The target was the ferric uptake regulation protein, Fur, which helps bacteria control their iron supply.

Target sequence: MIPKVRPKSERKKVLELYLAKKHLKSTKQRDIIFDEFFNHPGQHITVEELYEKVKKQYPKIGYATIYRTLKLFKECGLAFERNFGDGKTRYEPVKFEGEHHDHMICVGCGRIIEFENQRIEYYSREVARLNGFEVLNHKLELYGYCGSCREKKKEGANNL

The starting design was a 63-residue minibinder with four strands and a helix: NNHPDSDIILERVRIVENPDGTILIIKTKFYKDKTVLLTVTIIDKNGEVIEGSYDMTLKEYMQ

Predicted complex (target, then binder):
Amino acid sequence: MIPKVRPKSERKKVLELYLAKKHLKSTKQRDIIFDEFFNHPGQHITVEELYEKVKKQYPKIGYATIYRTLKLFKECGLAFERNFGDGKTRYEPVKFEGEHHDHMICVGCGRIIEFENQRIEYYSREVARLNGFEVLNHKLELYGYCGSCREKKKEGANNL
Amino acid sequence: NNHPDSDIILERVRIVENPDGTILIIKTKFYKDKTVLLTVTIIDKNGEVIEGSYDMTLKEYMQ
Repeated sequence: MIPKVRPKSERKKVLELYLAKKHLKSTKQRDIIFDEFFNHPGQHITVEELYEKVKKQYPKIGYATIYRTLKLFKECGLAFERNFGDGKTRYEPVKFEGEHHDHMICVGCGRIIEFENQRIEYYSREVARLNGFEVLNHKLELYGYCGSCREKKKEGANNL
Repeated sequence: NNHPDSDIILERVRIVENPDGTILIIKTKFYKDKTVLLTVTIIDKNGEVIEGSYDMTLKEYMQ
């Protein structure tokens, strides 16, 4: 069974990779914040709201630690930072819905690569909105050559 | 974990692009023997590339 949502292990690897690059160590406090933040996908939460949730079980975790941790999540692409004009900054976990099946198809070897890109989602819906069209779903198929097939073409040309 | 491409049962690419120029790319290859190759690429707002690759079981991946 292959999951349609981003599992915790995937997000953890992203964060660990970023922390290592920044010469920061994993901490128990950051792990607690991570678990609390990513248990509520699709919600826009303020620093204050997350702090209130976390401090109920972990009162030693300070507001500044929450703020810095959410900034790290944004910096490594795990969270969106949003401002709604009320002066409050909100954070939303990045997630991929399992309903979209965009595909890259290699005509060389037949490999199929599923992909998701939120800019494609945004622009397709923007075109629909400007034309009074309600989008229920879309499918996008790109036909070409995968990296392996492109490299085999280079190797063949270099050996001739 | 050196699997041939013919053992791939599913390959995914997930891309997150932030307005500040940060890009997160997550590539996963799922193999017949229930193993996963996870590749993470982070391009920060200055264009610096951070990349890592991880071999794991499907069970480990789903945790």

The site included a target helix carrying Glu10, Lys13, Val14, Leu17, Tyr18 and Lys21, with Arg6, Gly77, Phe80, Val94, Phe96 and Glu116 nearby. All structures and changes in binding described here were computed, not measured. Each mutant was built on the running best and compared with it.

With V16L and I26Q, the binder was predicted to grip the target worse. Its Val16 had rested against target Phe80, Val94 and Phe96, and its Ile26 against Glu10 and Val14. The mutant could not be placed reliably, but a polar glutamine may have suited the greasy Val14 poorly.

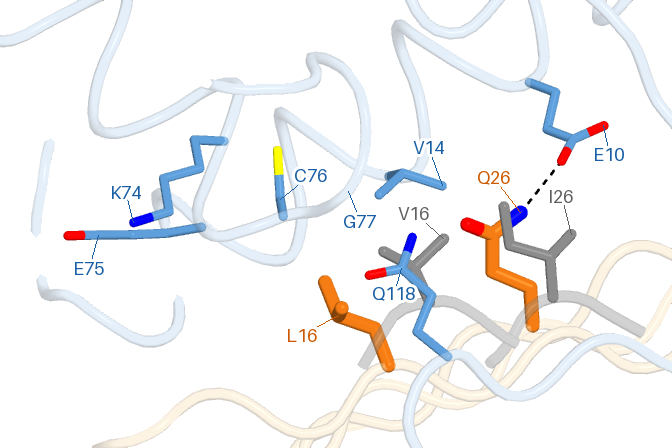
V16L and I26Q near target Glu10, Val14 and Gly77, with old side chains gray, new ones orange and target residues blue. Only one of the repeated predictions is pictured each time, with dashes for its possible hydrogen bonds; the text counts only contacts that most of the models share.

The model suggested that V40W and I42N left affinity lower than before. Binder Val40 had covered target Val14 and Leu17, while Ile42 met Tyr18 and Cys76. No dependable pose emerged; tryptophan's bulk or asparagine's polarity could have spoiled this hydrophobic patch.

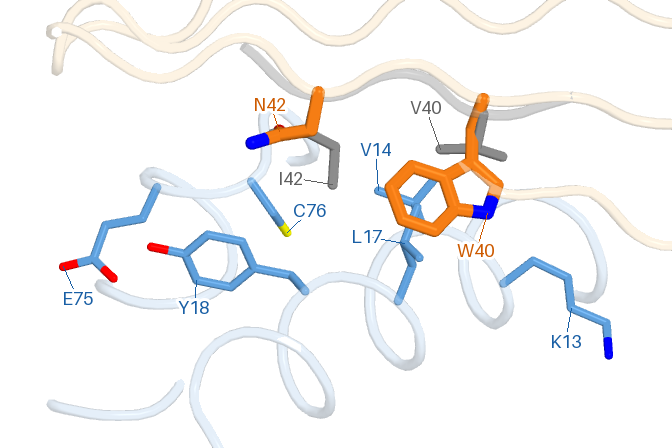
V40W and I42N laid onto the earlier pose, near target Val14, Leu17 and Tyr18.

In the V16I and I26F mutant, the predicted hold was about the same. Binder Ile16 kept only target Phe96, while Phe26 retained Glu10 and Val14 and added Phe96. Gains and losses perhaps cancelled, and the starting design remained the running best.

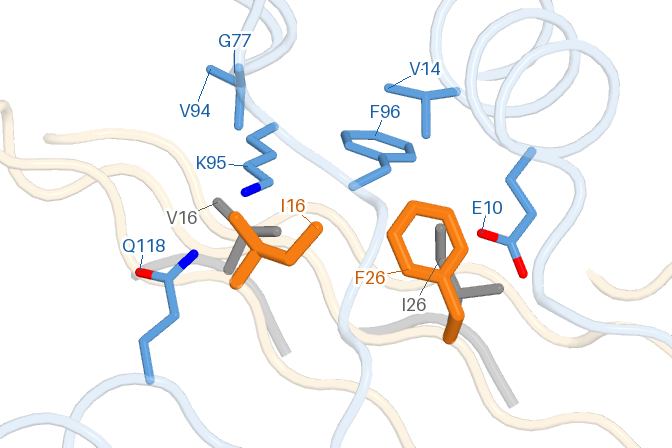
V16I and I26F near target Glu10, Val14 and Phe96.

It seemed from the model that V16I and I50M left affinity higher, and both were carried forward. Binder Ile16 touched target Val94 and Phe96 but not Phe80, and Met50 kept isoleucine's partners, Leu17, Tyr18 and Lys21. Binder Asn18 gained a hydrogen bond to the target's Gly77 backbone, as it also had in the previous mutant. Flexible methionine may have fitted the helix better, though it was never tested alone.

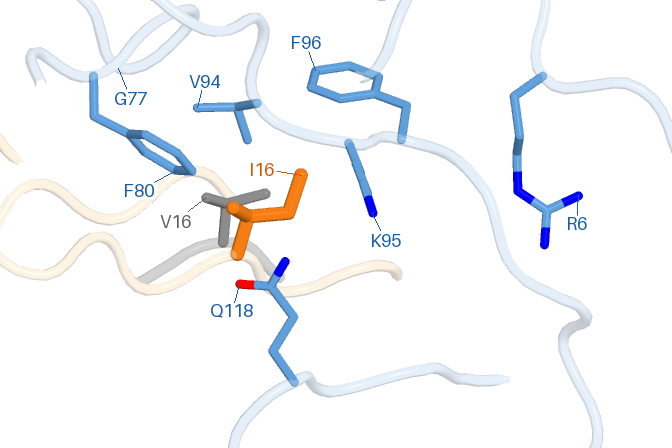
V16I near target Phe80, Val94 and Phe96.

When the binder carried T22W and E60Y, its predicted affinity fell sharply. Its Thr22 had lain against target Gly77, while Glu60 only grazed Ser9. The new pose was uncertain, but tryptophan may have been too large for so close an approach to the target's backbone.

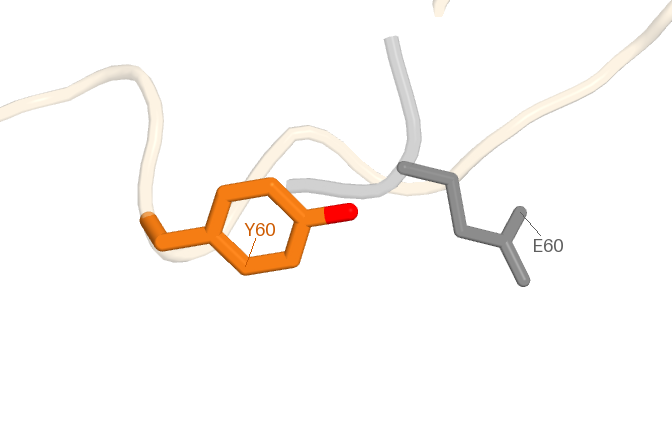
E60Y laid onto the earlier pose, with no target residue close enough to draw.

With T28Y, the binder was expected to grip worse. On the second strand, threonine had hardly reached target Glu10, whereas tyrosine hydrogen-bonded to it and leaned against Pro7. However, binder Phe30, Leu38 and Val40 lost contact with target Pro3, Glu10 and Lys13, respectively. The ring apparently made its contacts at its neighbours' expense.

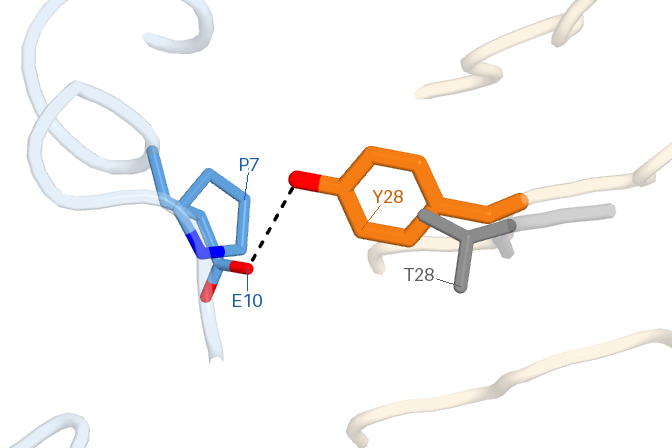
T28Y near target Pro7 and Glu10.

The model suggested that V13M, V40Y and G52W left affinity far lower. Binder Val13 had paired its backbone with target Glu114 and Glu116, Val40 had sat against Lys13, Val14 and Leu17, and Gly52 had skimmed Leu17. There was no trustworthy pose, but two large rings facing the same helix could have crowded it.

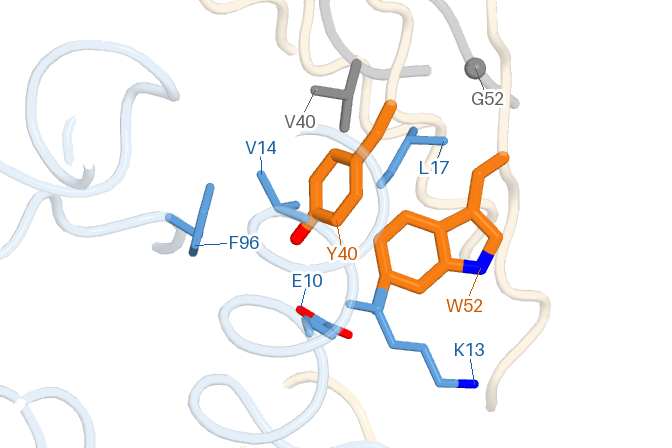
V40Y and G52W near target Lys13, Val14 and Leu17.

In the V40F and Y61L mutant, the predicted hold was much weaker, with no reliable pose. Binder Tyr61, in the helix, had hydrogen-bonded to target Glu10 and, through a backbone contact, to Ser9. Leucine lacks tyrosine's hydroxyl, and phenylalanine again put a ring in Val40's place, so either could have been responsible.

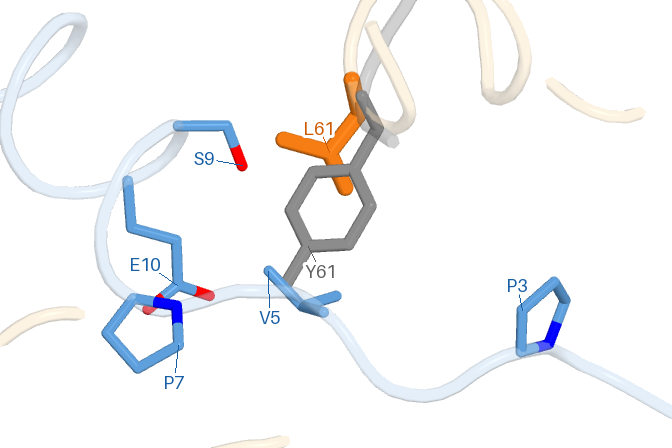
Y61L near target Pro7, Ser9 and Glu10.

It seemed that R14K and Q63L left predicted affinity lower. Binder Arg14 had formed a salt bridge with target Glu10 and a hydrogen bond to the Phe96 backbone, while Gln63 only brushed Lys8. The pose was unresolved, but lysine, despite keeping the charge, might not span both partners as arginine's broad tip did.

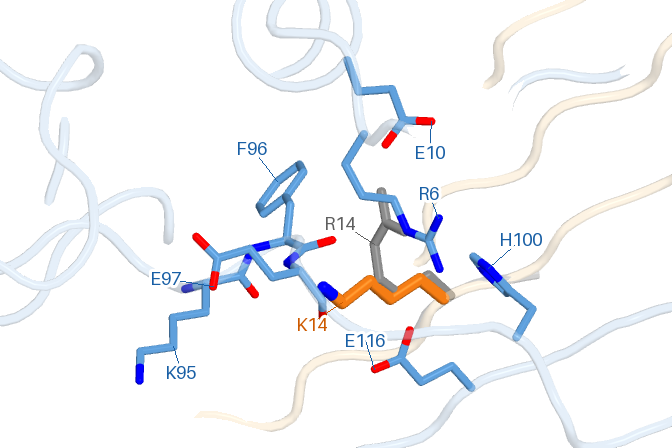
R14K laid onto the earlier pose, near target Glu10 and Phe96.

When the binder carried F30I, V40A and Y54R, its computed affinity dropped steeply, and it could not be positioned with confidence. Its Phe30 had touched target Pro3, and its Tyr54 had lain along Lys13. Alanine may have left a gap against the helix, and arginine may have repelled that lysine.

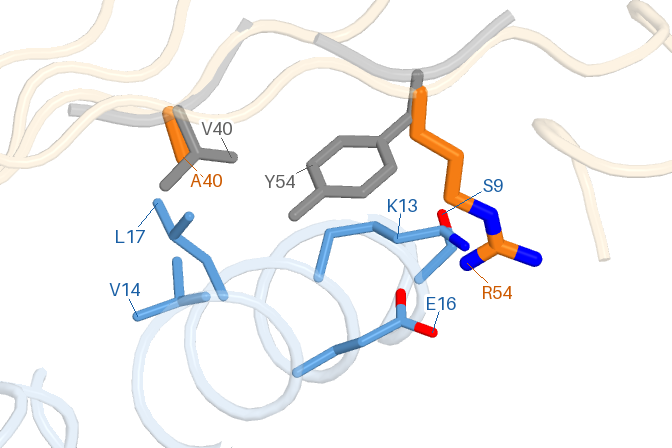
V40A and Y54R laid onto the earlier pose, near target Lys13, Val14 and Leu17.

With N18A, D20Q and Y61K, the binder was predicted to grip far worse. Alanine removed the amide of binder Asn18, which had bonded to target Gly77, and lysine replaced the ring beside Glu10. Binder Asp20 had been only marginally near target Lys74. Without a credible pose, the cause stayed open.

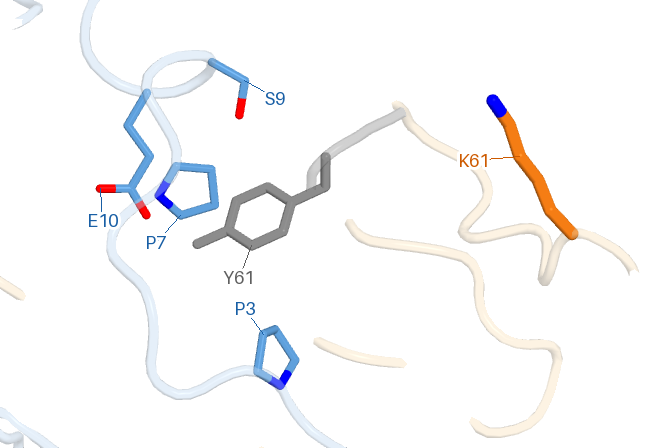
Y61K near target Pro7, Ser9 and Glu10.

The model suggested that I26Q and F30I left affinity lower, again with an uncertain pose. In the running best, binder Ile26 met target Glu10 and Phe96, and Phe30 met Pro3. Glutamine had now appeared in two setbacks, whereas phenylalanine was tolerated, hinting that position 26 preferred a hydrophobic side chain.

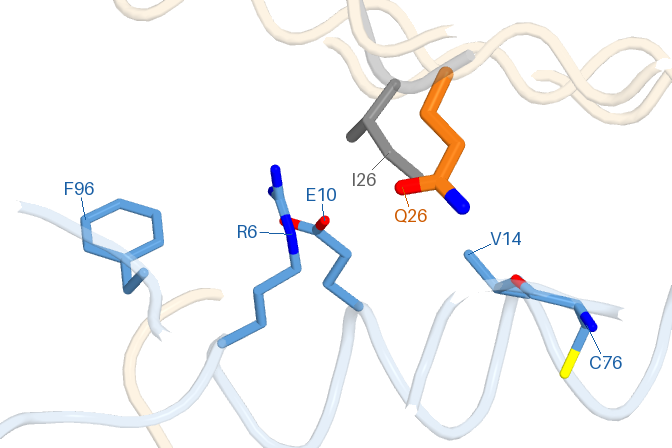
I26Q near target Glu10, Val14 and Phe96.

In the F30L and Y54V mutant, the computed hold was weaker. Both mutations swapped aromatic rings for smaller side chains, which may have fallen short of target Pro3 and Lys13. No firm pose was available to check this.

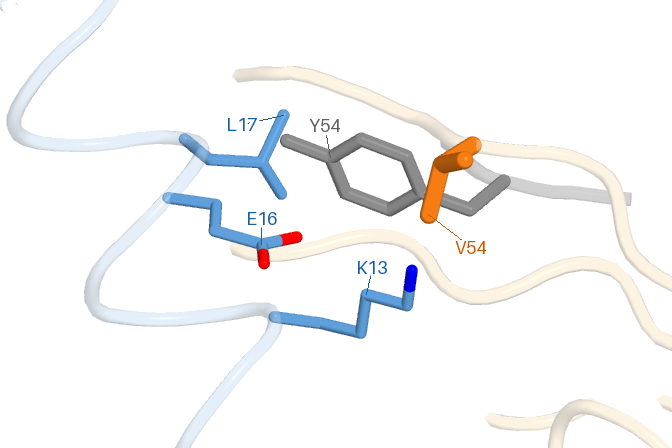
Y54V near target Lys13, Glu16 and Leu17.

It seemed that R12Y left predicted affinity higher, and it joined the running best. On the first strand, arginine had formed a salt bridge with target Glu114, bonded to the Pro3 backbone and touched His100. Tyrosine instead nestled against Val5, His100 and Glu114 and hydrogen-bonded to Glu116. This lone mutation suggested that the salt bridge was dispensable; removing a positive charge near target Arg6 may also have helped.

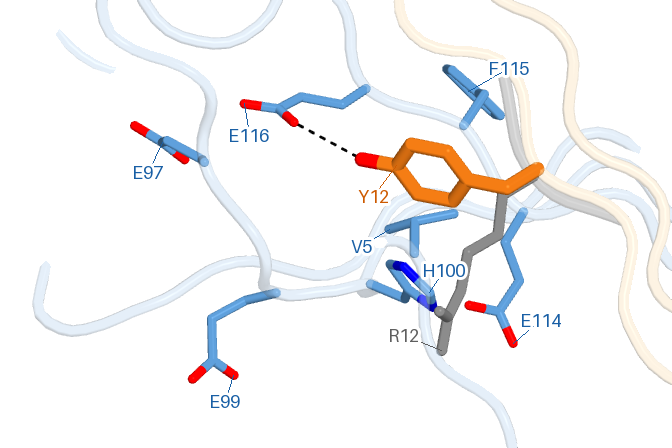
R12Y near target Val5, His100, Glu114 and Glu116.

When the binder carried Y12E, T22I and M62S, its predicted affinity rose, and all three were kept. Binder Glu12 traded the ring's contacts for a salt bridge with target Arg6, despite lying near the like-charged Glu114. Ile22 stayed against target Gly77, while Ser62 gave up methionine's contacts with Arg6 and only grazed Pro7. The move from positive to neutral to negative at position 12 fitted an attraction to Arg6, though the other mutations may have contributed.

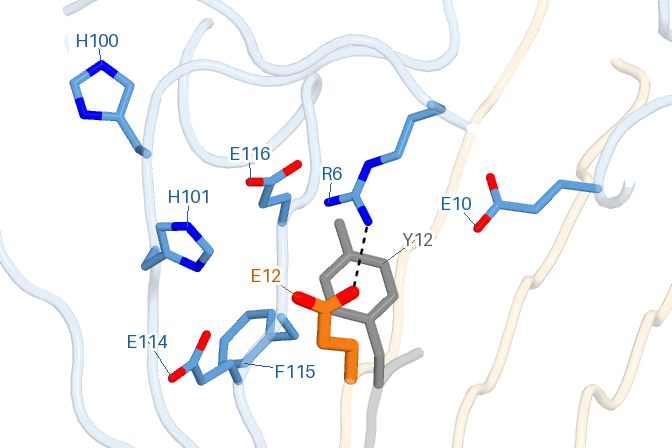
Y12E near target Arg6, Glu114 and Glu116.

With E11Q and I15V, the binder was predicted to grip better, giving a new running best. Its Glu11 had formed a salt bridge with target Arg111 and paired backbones with Glu114, as Ile15 had with Glu116. Neither replacement kept a lasting contact, although binder Asn18 regained a bond to target Gly77 that the previous step had lost. The contacts did not readily explain the gain.

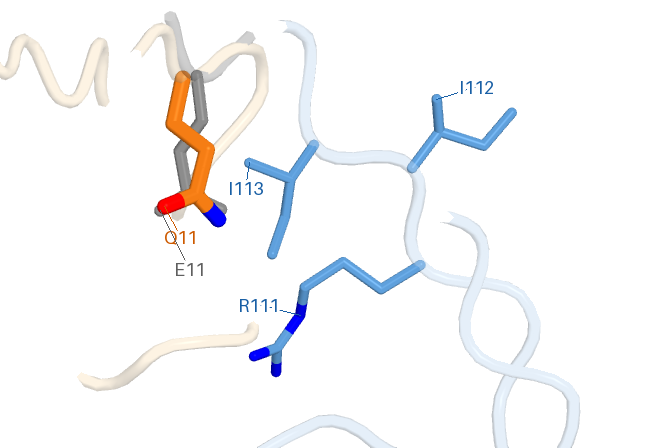
E11Q near target Arg111, Ile112 and Ile113.

The model suggested that D5Y and I42L left affinity far lower. Binder position 5 had no persistent contact before or after. Ile42, however, had covered target Val14, Leu17 and Tyr18, and leucine held none of them as the pose shifted. Leucine is equally hydrophobic but branches farther from the backbone, so shape may have mattered.

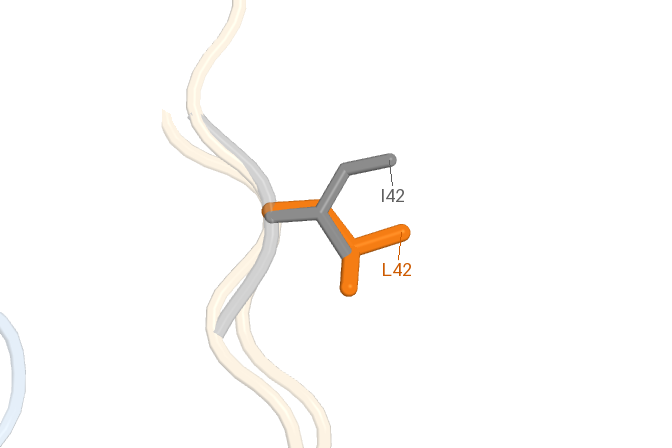
I42L with the old binder laid onto the new pose, and no target residue close enough to draw.

In the Q11L and V15S mutant, the predicted hold was much weaker. Binder position 11 stayed out of regular contact, and Ser15 just reached target Leu136. Binder Asn18 lost its bond to target Gly77, while contacts appeared with target Ile2 and Glu75. These changes explained little, though serine, a poorer strand former than valine, might have loosened the binder's sheet.

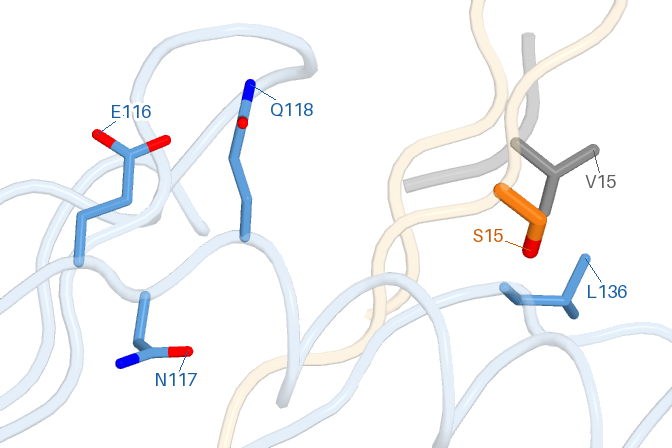
V15S near target Glu116, Asn117 and Leu136.

The best design overall carried E11Q, R12E, I15V, V16I, T22I, I50M and M62S. It had a confidently modelled interface and was predicted to bind far better than the start.

Its sequence was: NNHPDSDIILQEVRVIENPDGIILIIKTKFYKDKTVLLTVTIIDKNGEVMEGSYDMTLKEYSQ

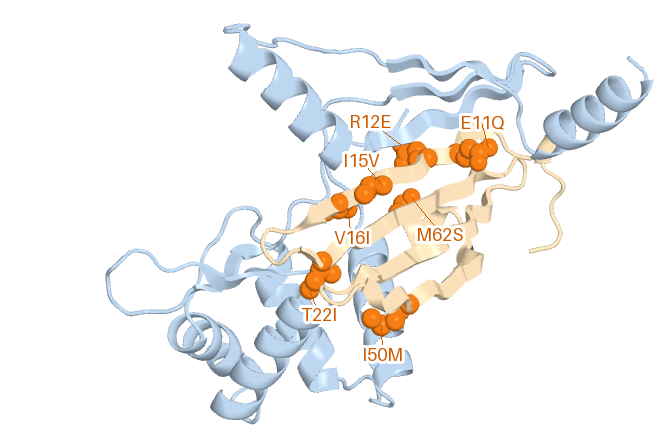
The final complex, with the target pale blue, the binder pale orange and side chains that differ from the start as orange spheres.

Taken together, the predictions favored a closely fitted hydrophobic face against target Val14, Leu17 and Tyr18, supplied by binder Val40, Ile42 and Met50. Binder Ile16, Leu24 and Ile26 covered target Phe96, and Tyr54 lay along Lys13. Around that core they favored specific polar partners: binder Glu12 for target Arg6, Arg14 and Tyr61 for Glu10, and Asn18 for the Gly77 backbone.

They disfavored rings or alanine at binder position 40, leucine or asparagine at 42, glutamine at 26, tyrosine at 28, and replacing Arg14, Tyr54 or Tyr61. Except for T28Y, these warnings came from combined mutations and remain tentative. Across the series, the predictions favored preserving the fit against the target helix over simply adding bulk or contacts.